# Editing a minibinder against a GntR-type protein

The target is an HTH gntR-type domain-containing protein from Streptosporangiales.

Target sequence: MLDYEGDTHLYLQIAEIIRHRITEADLPPGHAVASEADIRNEFGVARTTARRAVQILRDEGLVYTVQGEGTFVGPPDKGPRQARKTPMYRQIAEELVELIRSGDLRPRRPIPSETALVDRYDVARETARRAVGLLREQGWVYTVPQRGSFVSPEDDWPEK

The starting design is a 90-residue minibinder: GELSELEERLLDVLYRFYADKFVLGGKKPPPPDEKRLEIVEEFIDYLEARGGKAILESPEFYENKDEIYEAIKRFFLEKTGDPEIAAVLQ

Predicted complex (target, then binder):
């Protein structure tokens, strides 16, 4: 739980939480831990706050970052990185579908921009584009040139 | 009522902004559509007070969408009294 009104910066509080998770669980080098995107999702903070929290842990040598793969317990090369079972573009697509189904992303309204997806999930732009492409192929999203990509009308949603 | 062309275009940018900053972040979604129209009207007034309304009246509105997006960000930063929302927008 973050203290928004205390005298300790949010990024320091987040770093402490993550440090405690790593040390209490005795996580080995290479184990996956919260990335910038995971921190933003869990704690509801800005990208710069999440980035600072990860940087604190990185400066301590506790974690390292691999772009497009996430954040891992350090030091690098002391153990195999935890493999992901589902590719990131599918994970992004699945999360966007959940937001569509919940009504948080409304029919005929925009989905998040590719830039926002890149920033949120710490992935390459091609990965974000692939996630949106999958949603389009499945019928969850349609694209209007120059305007962007939008949630399909509910009548057009795939049956799942 | 029926939305003006300007209001529809502003809603595209506003909903994109909400999707990027709040919905994707796991914050509660923005209020229902009728309240979002009130927000669009407030934003237009905000720009008029600063002499910035011309950005909305360009014949090629979508070429200005990045500037409009940043102006919406500043509008919400000035409007919010909620430190959690301010942290999301930074």
């Amino acid at each position: 739980m973050l203290d928004y009104e205390g005298d300790t910066h949010l990024y320091l509080q987040i770093a402490e939480i993550i440090r405690h998770r790593i040390t209490e669980a005795d996580l080995p080098p290479g184990h996956a831990v919260a990335s910038e995107a995971d921190i933003r999702n869990e704690f509801g903070v800005a990208r710069t706050t999440a980035r600072r929290a990860v940087q604190i842990l990185r400066d301590e040598g506790l974690v390292y970052t691999v772009q497009g793969e996430g954040t891992f317990v350090g030091p690098p090369d002391k153990g195999p990185r935890q493999a992901r079972k589902t590719p990131m573009y599918r994970q992004i697509a699945e999360e966007l579908v959940e937001l569509i189904r919940s009504g948080d992303l409304r029919p005929r309204r925009p989905i998040p921009s590719e830039t926002a997806l890149v920033d949120r999930y710490d992935v390459a732009r091609e990965t974000a584009r692939r996630a949106v492409g999958l949603l389009r192929e499945q019928g969850w999203v349609y694209t209007v040139p120059q305007r962007g990509s939008f949630v399909s009308p509910e009548d057009d949603w795939p049956e799942k | 009522g029926e939305l003006s062309e300007l209001e529809e275009r502003l809603l595209d940018v506003l909903y994109r902004f909400y999707a990027d900053k709040f919905v994707l972040g796991g914050k509660k979604p923005p209020p229902p559509d009728e309240k979002r129209l009130e927000i669009v009207e407030e934003f237009i007034d905000y720009l008029e007070a600063r002499g910035g309304k011309a950005i909305l009246e360009s014949p090629e509105f979508y070429e200005n969408k990045d500037e409009i997006y940043e102006a919406i960000k500043r509008f919400f930063l000035e409007k919010t009294g909620d430190p959690e929302i301010a942290a999301v927008l930074q």

The site centers on a target loop that includes Arg106, Arg109, Pro110, Ile111, Pro112 and Ser113. Nearby lie a helix carrying Ala116, Leu117 and Arg120, and a strand carrying Arg147 and Phe150. The binder faces this surface mainly with its first helix.

Nothing here was measured: all structures and effects on binding are computed. Each mutant carries one binder edit and is compared with the running best, initially the starting design.

## Asp12Leu

The predicted effect of Asp12Leu is much weaker binding. Asp12, in the binder's first helix, forms a salt bridge with target Arg147 and touches Phe150. Leucine cannot pair with a charge, which may be why the mutant has no reliable placement on the target.

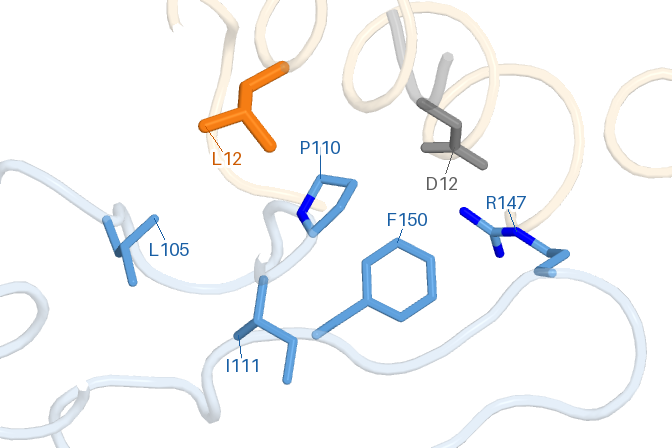
Asp12Leu near target Arg147 and Phe150, with the old side chain gray, the new one orange and target residues blue. Here and below, any dashes link polar atoms that lie close in one sampled model; the description keeps to bonds found in a majority of the models.

## Ala19Met

With Ala19Met, predicted binding suffers badly. The first-helix alanine rests against target Pro112, whereas the mutant cannot be placed with confidence. There is probably too little room for methionine's long side chain.

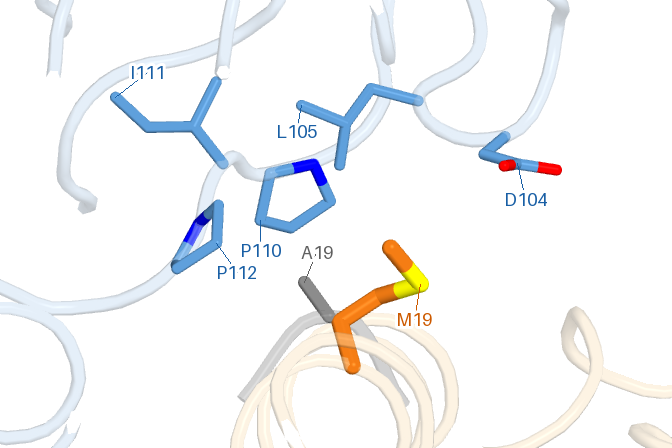
Ala19Met beside target Pro110, Ile111 and Pro112.

## Leu89Ile

Think of Leu89Ile as a predicted upgrade to binding. Neither residue keeps a steady contact with the target from this position in the binder's fifth helix, so the contacts do not explain the gain. The edit is carried forward.

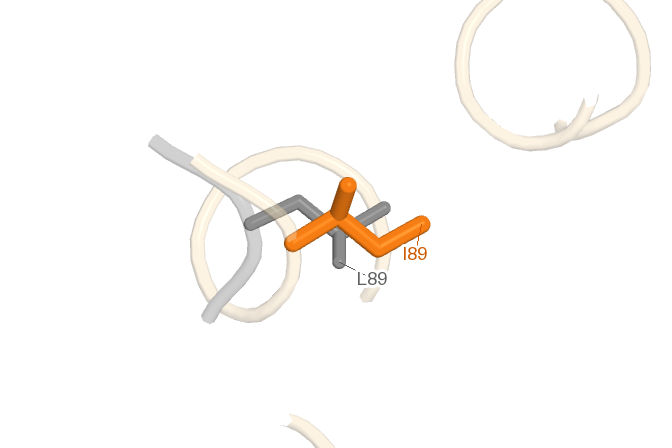
Leu89Ile, with no target residue close enough to draw.

## Arg16Gln

The Arg16Gln mutant is predicted to bind the target far better. In the running best, this first-helix arginine only touches target Pro110. Glutamine keeps that contact and adds a hydrogen bond to the Ile111 backbone, something arginine managed in the starting design. A neutral amide may suit this arginine-rich site better than another positive charge.

Elsewhere, binder Tyr15 gains a hydrogen bond to target Arg109, and binder Arg36 no longer crowds that like charge. Binder Lys65 switches its hydrogen bond from the backbone of target Gln146 to that of Arg147. The running best now carries Leu89Ile and Arg16Gln.

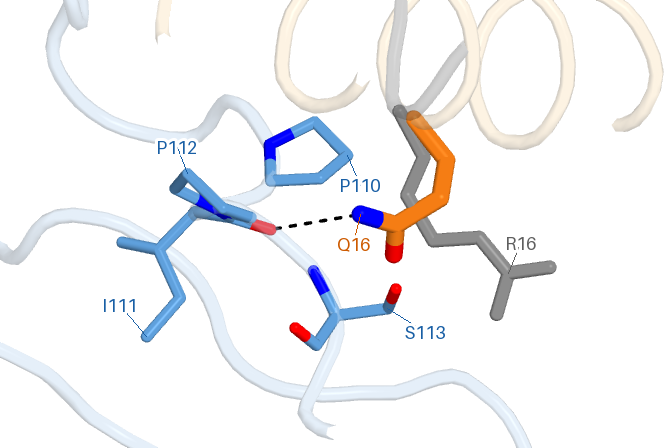
Arg16Gln beside target Pro110, Ile111, Pro112 and Ser113.

## Lys21Met

Under Lys21Met, the interface is expected to become much weaker. Neither side chain steadily touches the target from this first-helix position, yet the binder shifts. Its Tyr15 loses the hydrogen bond to target Arg109, and its Val23 leaves target Leu99 and Asp104. The effect appears indirect, and its cause is unclear.

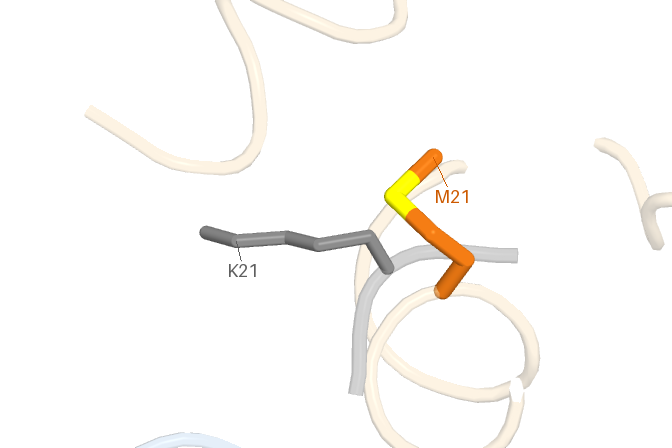
Lys21Met, with no target residue within drawing range.

## Gln16Ile

The modelled effect of Gln16Ile is that binding gets far weaker. Isoleucine has no polar group to replace glutamine's hydrogen bond to the target Ile111 backbone, and its branched shape may fit poorly against Pro110. No dependable bound arrangement emerges.

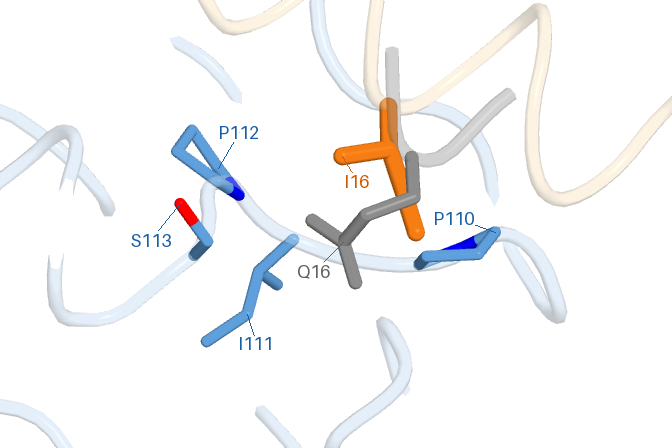
Gln16Ile alongside target Pro110 through Ser113.

## Asp33Asn

With Asp33Asn, computed binding suffers greatly. Asp33, in the binder's second helix, forms salt bridges with target Arg106 and Arg109. Asparagine is similar in shape but holds neither, which suggests that the charge is what matters. Binder Tyr15 also loses its hydrogen bond to Arg109, although the binder's Leu24 backbone gains one to target Arg120.

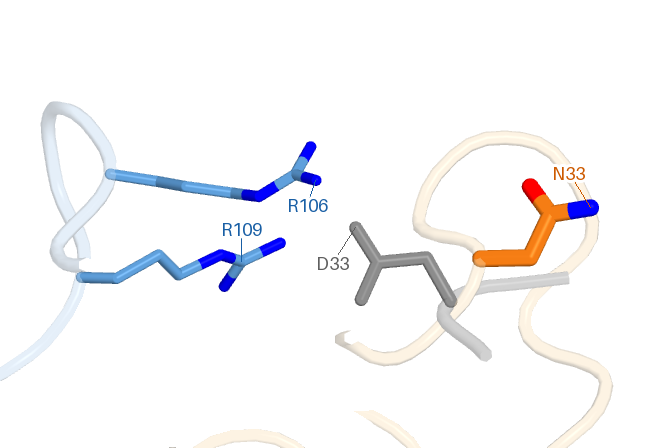
Asp33Asn with target Arg106 and Arg109.

## Lys27Ser

Think of Lys27Ser as a predicted downgrade to binding. From a binder loop, Lys27 hydrogen-bonds to the backbone of target Asn41, which serine is probably too short to reach. Target Arg109 also loses its hydrogen bond to binder Tyr15 and again sits near binder Arg36.

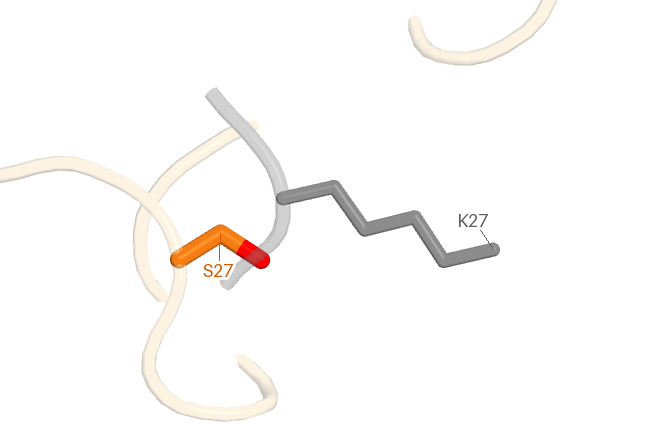
Lys27Ser, shown without any target residue in range.

## Gln16Lys

The Gln16Lys mutant is expected to bind much worse. Lysine still touches target Pro110 but drops the hydrogen bond to Ile111, and binder Arg36 approaches the like charge of target Arg109. As with arginine, a positive side chain seems a poorer match here than glutamine.

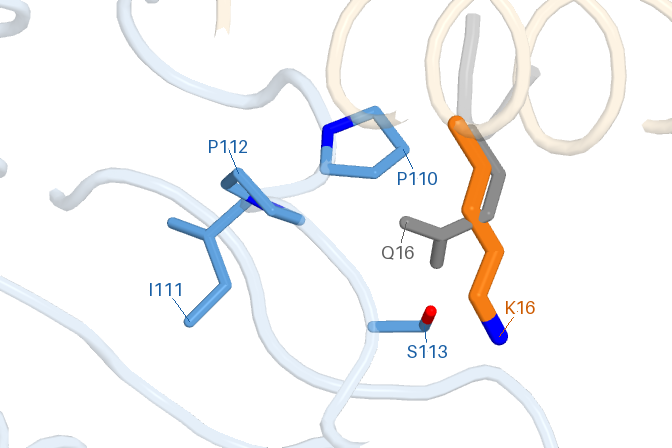
Gln16Lys next to target Pro110 through Ser113.

## Val23Glu

Under Val23Glu, the predicted interface becomes far weaker. The first-helix valine nestles against target Leu99, Asp104 and Leu105. Glutamate would bring a negative charge to these leucines and close to an aspartate, a plausible reason why the mutant finds no convincing position.

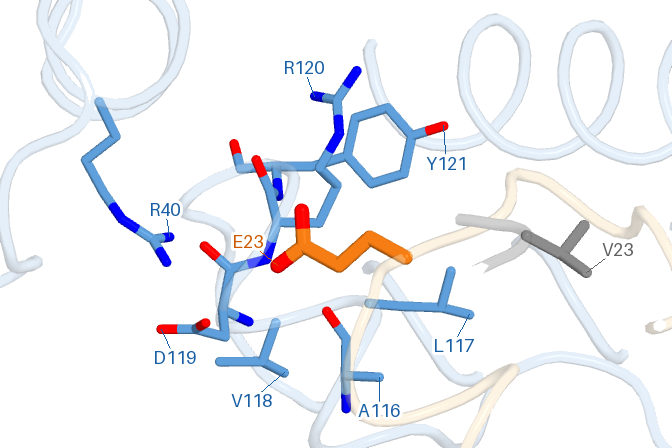
Val23Glu with target residues including Ala116, Leu117, Arg120 and Tyr121.

## Lys65Ile

The computed effect of Lys65Ile is much weaker binding. Lys65, in the binder's fourth helix, donates a hydrogen bond to the target Arg147 backbone, which isoleucine's side chain cannot do. Binder Tyr62 loses its contact with Arg147 too, so the lysine may help seat this helix. A new contact between binder Ala19 and target Ile111 does not compensate.

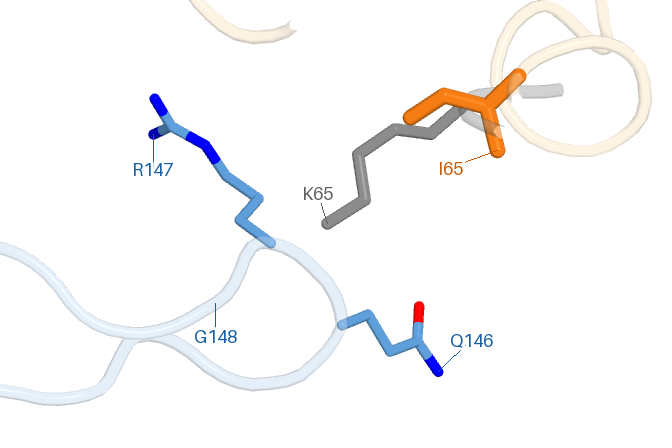
Lys65Ile near target Gln146, Arg147 and Gly148.

## Leu24Lys

With Leu24Lys, modelled binding suffers severely. The first-helix leucine lies against target Pro112, Ala116, Leu117 and Arg120, while the mutant's placement is uncertain. Lysine probably fares badly because it brings a charge into a largely nonpolar patch, next to a positive arginine.

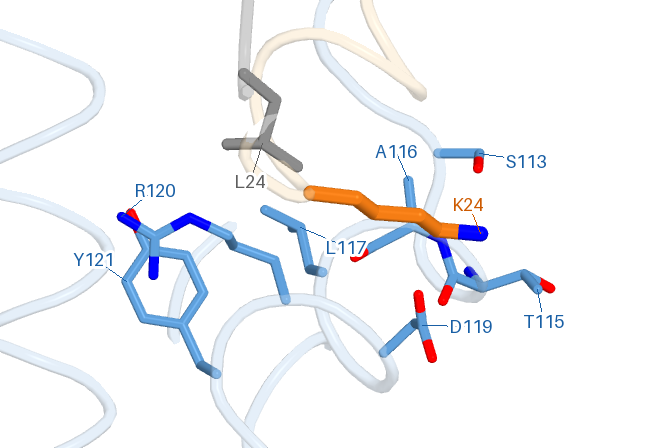
Leu24Lys with target residues including Ala116, Leu117 and Arg120.

## Asp12Ser

Think of Asp12Ser as a large predicted downgrade. Serine loses the salt bridge to target Arg147, and binder Lys65 lets go of that residue's backbone. Since both nonpolar leucine and polar serine fall short, the position seems to call for a negative charge.

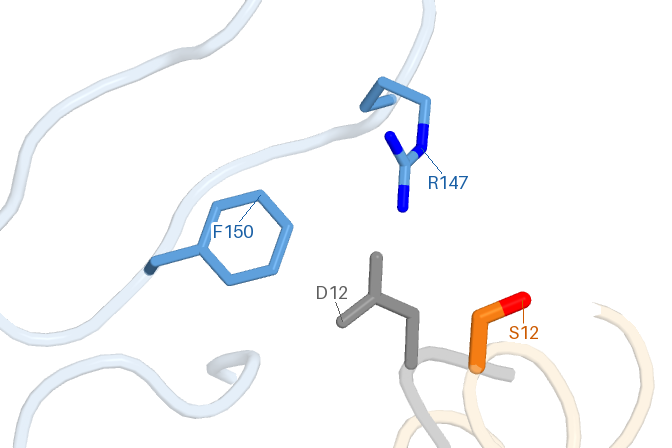
Asp12Ser beside target Arg147 and Phe150.

## Gln16Asn

The Gln16Asn mutant is predicted to bind far worse. Asparagine offers the same amide on a chain one carbon shorter, and it touches target Pro110 without bonding to Ile111. The binder shifts, with its Leu24 leaving target Ala116 and Leu117 and its Tyr15 losing the hydrogen bond to Arg109. Reach apparently matters as well as chemistry.

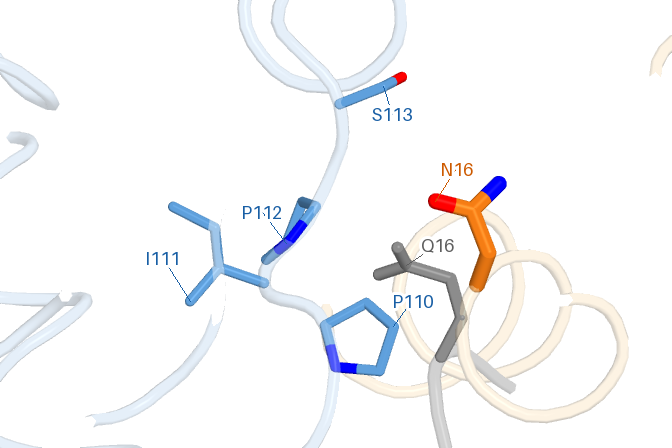
Gln16Asn near target Pro110 through Ser113.

## Tyr15Met

Under Tyr15Met, the interface is expected to weaken. The first-helix tyrosine lies against target Arg109 and Pro110 and hydrogen-bonds to the arginine. Methionine keeps only the Pro110 contact, presumably for want of the ring and its hydroxyl. Despite some new contacts elsewhere, binder Asp33 loses its salt bridge to target Arg106, and binder Leu24 leaves target Leu117.

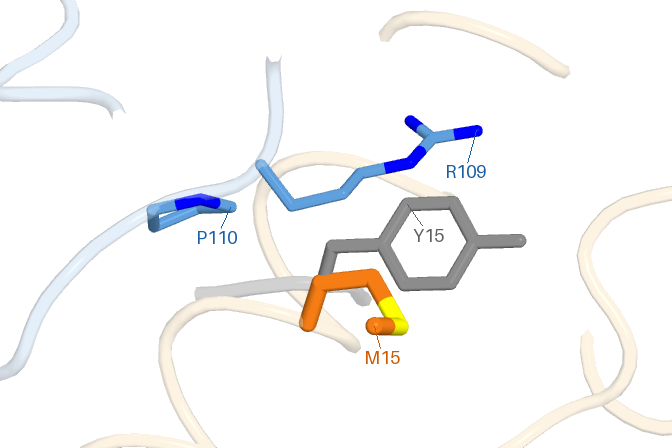
Tyr15Met with target Arg109 and Pro110.

## Lys27Ile

The predicted effect of Lys27Ile is that binding gets weaker. Like serine, isoleucine loses the hydrogen bond to the target Asn41 backbone. The backbones of binder Pro30 and Pro31 gain hydrogen bonds to target Arg106, but these seem not to make up for lysine's long, polar reach.

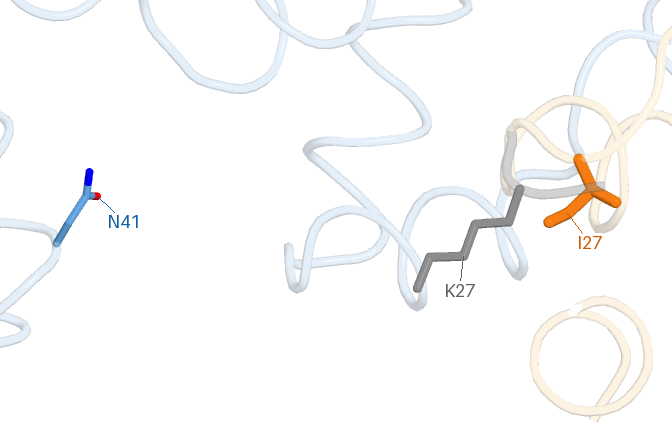
Lys27Ile near target Asn41.

## Lys65Gln

With Lys65Gln, computed binding suffers heavily. Glutamine can donate hydrogen bonds, yet it does not keep lysine's bond to the target Arg147 backbone. As with isoleucine, binder Tyr62 parts from Arg147 and binder Arg36 nears target Arg109. Lysine's length, its charge or both appear to be needed.

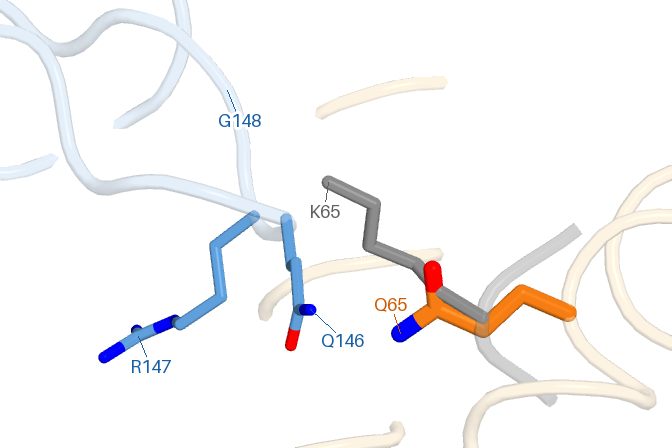
Lys65Gln beside target Gln146, Arg147 and Gly148.

## What the target asks of a binder

The best design overall carries Leu89Ile and Arg16Gln. It is predicted to bind far better than the start, with a confidently modelled interface.

Final sequence: GELSELEERLLDVLYQFYADKFVLGGKKPPPPDEKRLEIVEEFIDYLEARGGKAILESPEFYENKDEIYEAIKRFFLEKTGDPEIAAVIQ

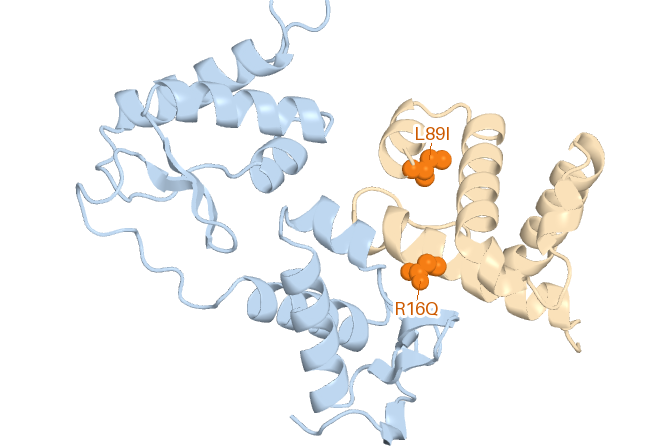
The final complex, with the target pale blue, the binder pale orange and the edited side chains Gln16 and Ile89 as orange spheres.

The predictions favor acidic residues opposite the target's arginines: binder Asp12 for Arg147, and binder Asp33 for Arg106 and Arg109. They also favor side chains that can reach the target's backbone, with binder Gln16 bonding to Ile111, Lys27 to Asn41 and Lys65 to Arg147. Binder Asp20 bonds to target Ser113 and binder Tyr62 touches Arg147, though neither was varied.

For close packing, the predictions favor a small residue at binder position 19, nonpolar ones at 23 and 24, and tyrosine at 15. Away from the contacts, they prefer isoleucine at 89 and lysine at 21, for reasons that remain unclear. They argue against neutralizing the binder's Asp12 or Asp33, enlarging Ala19, putting charge at 23 or 24, shortening Lys27 or Lys65, and exchanging Gln16 for a positive, shorter or nonpolar side chain.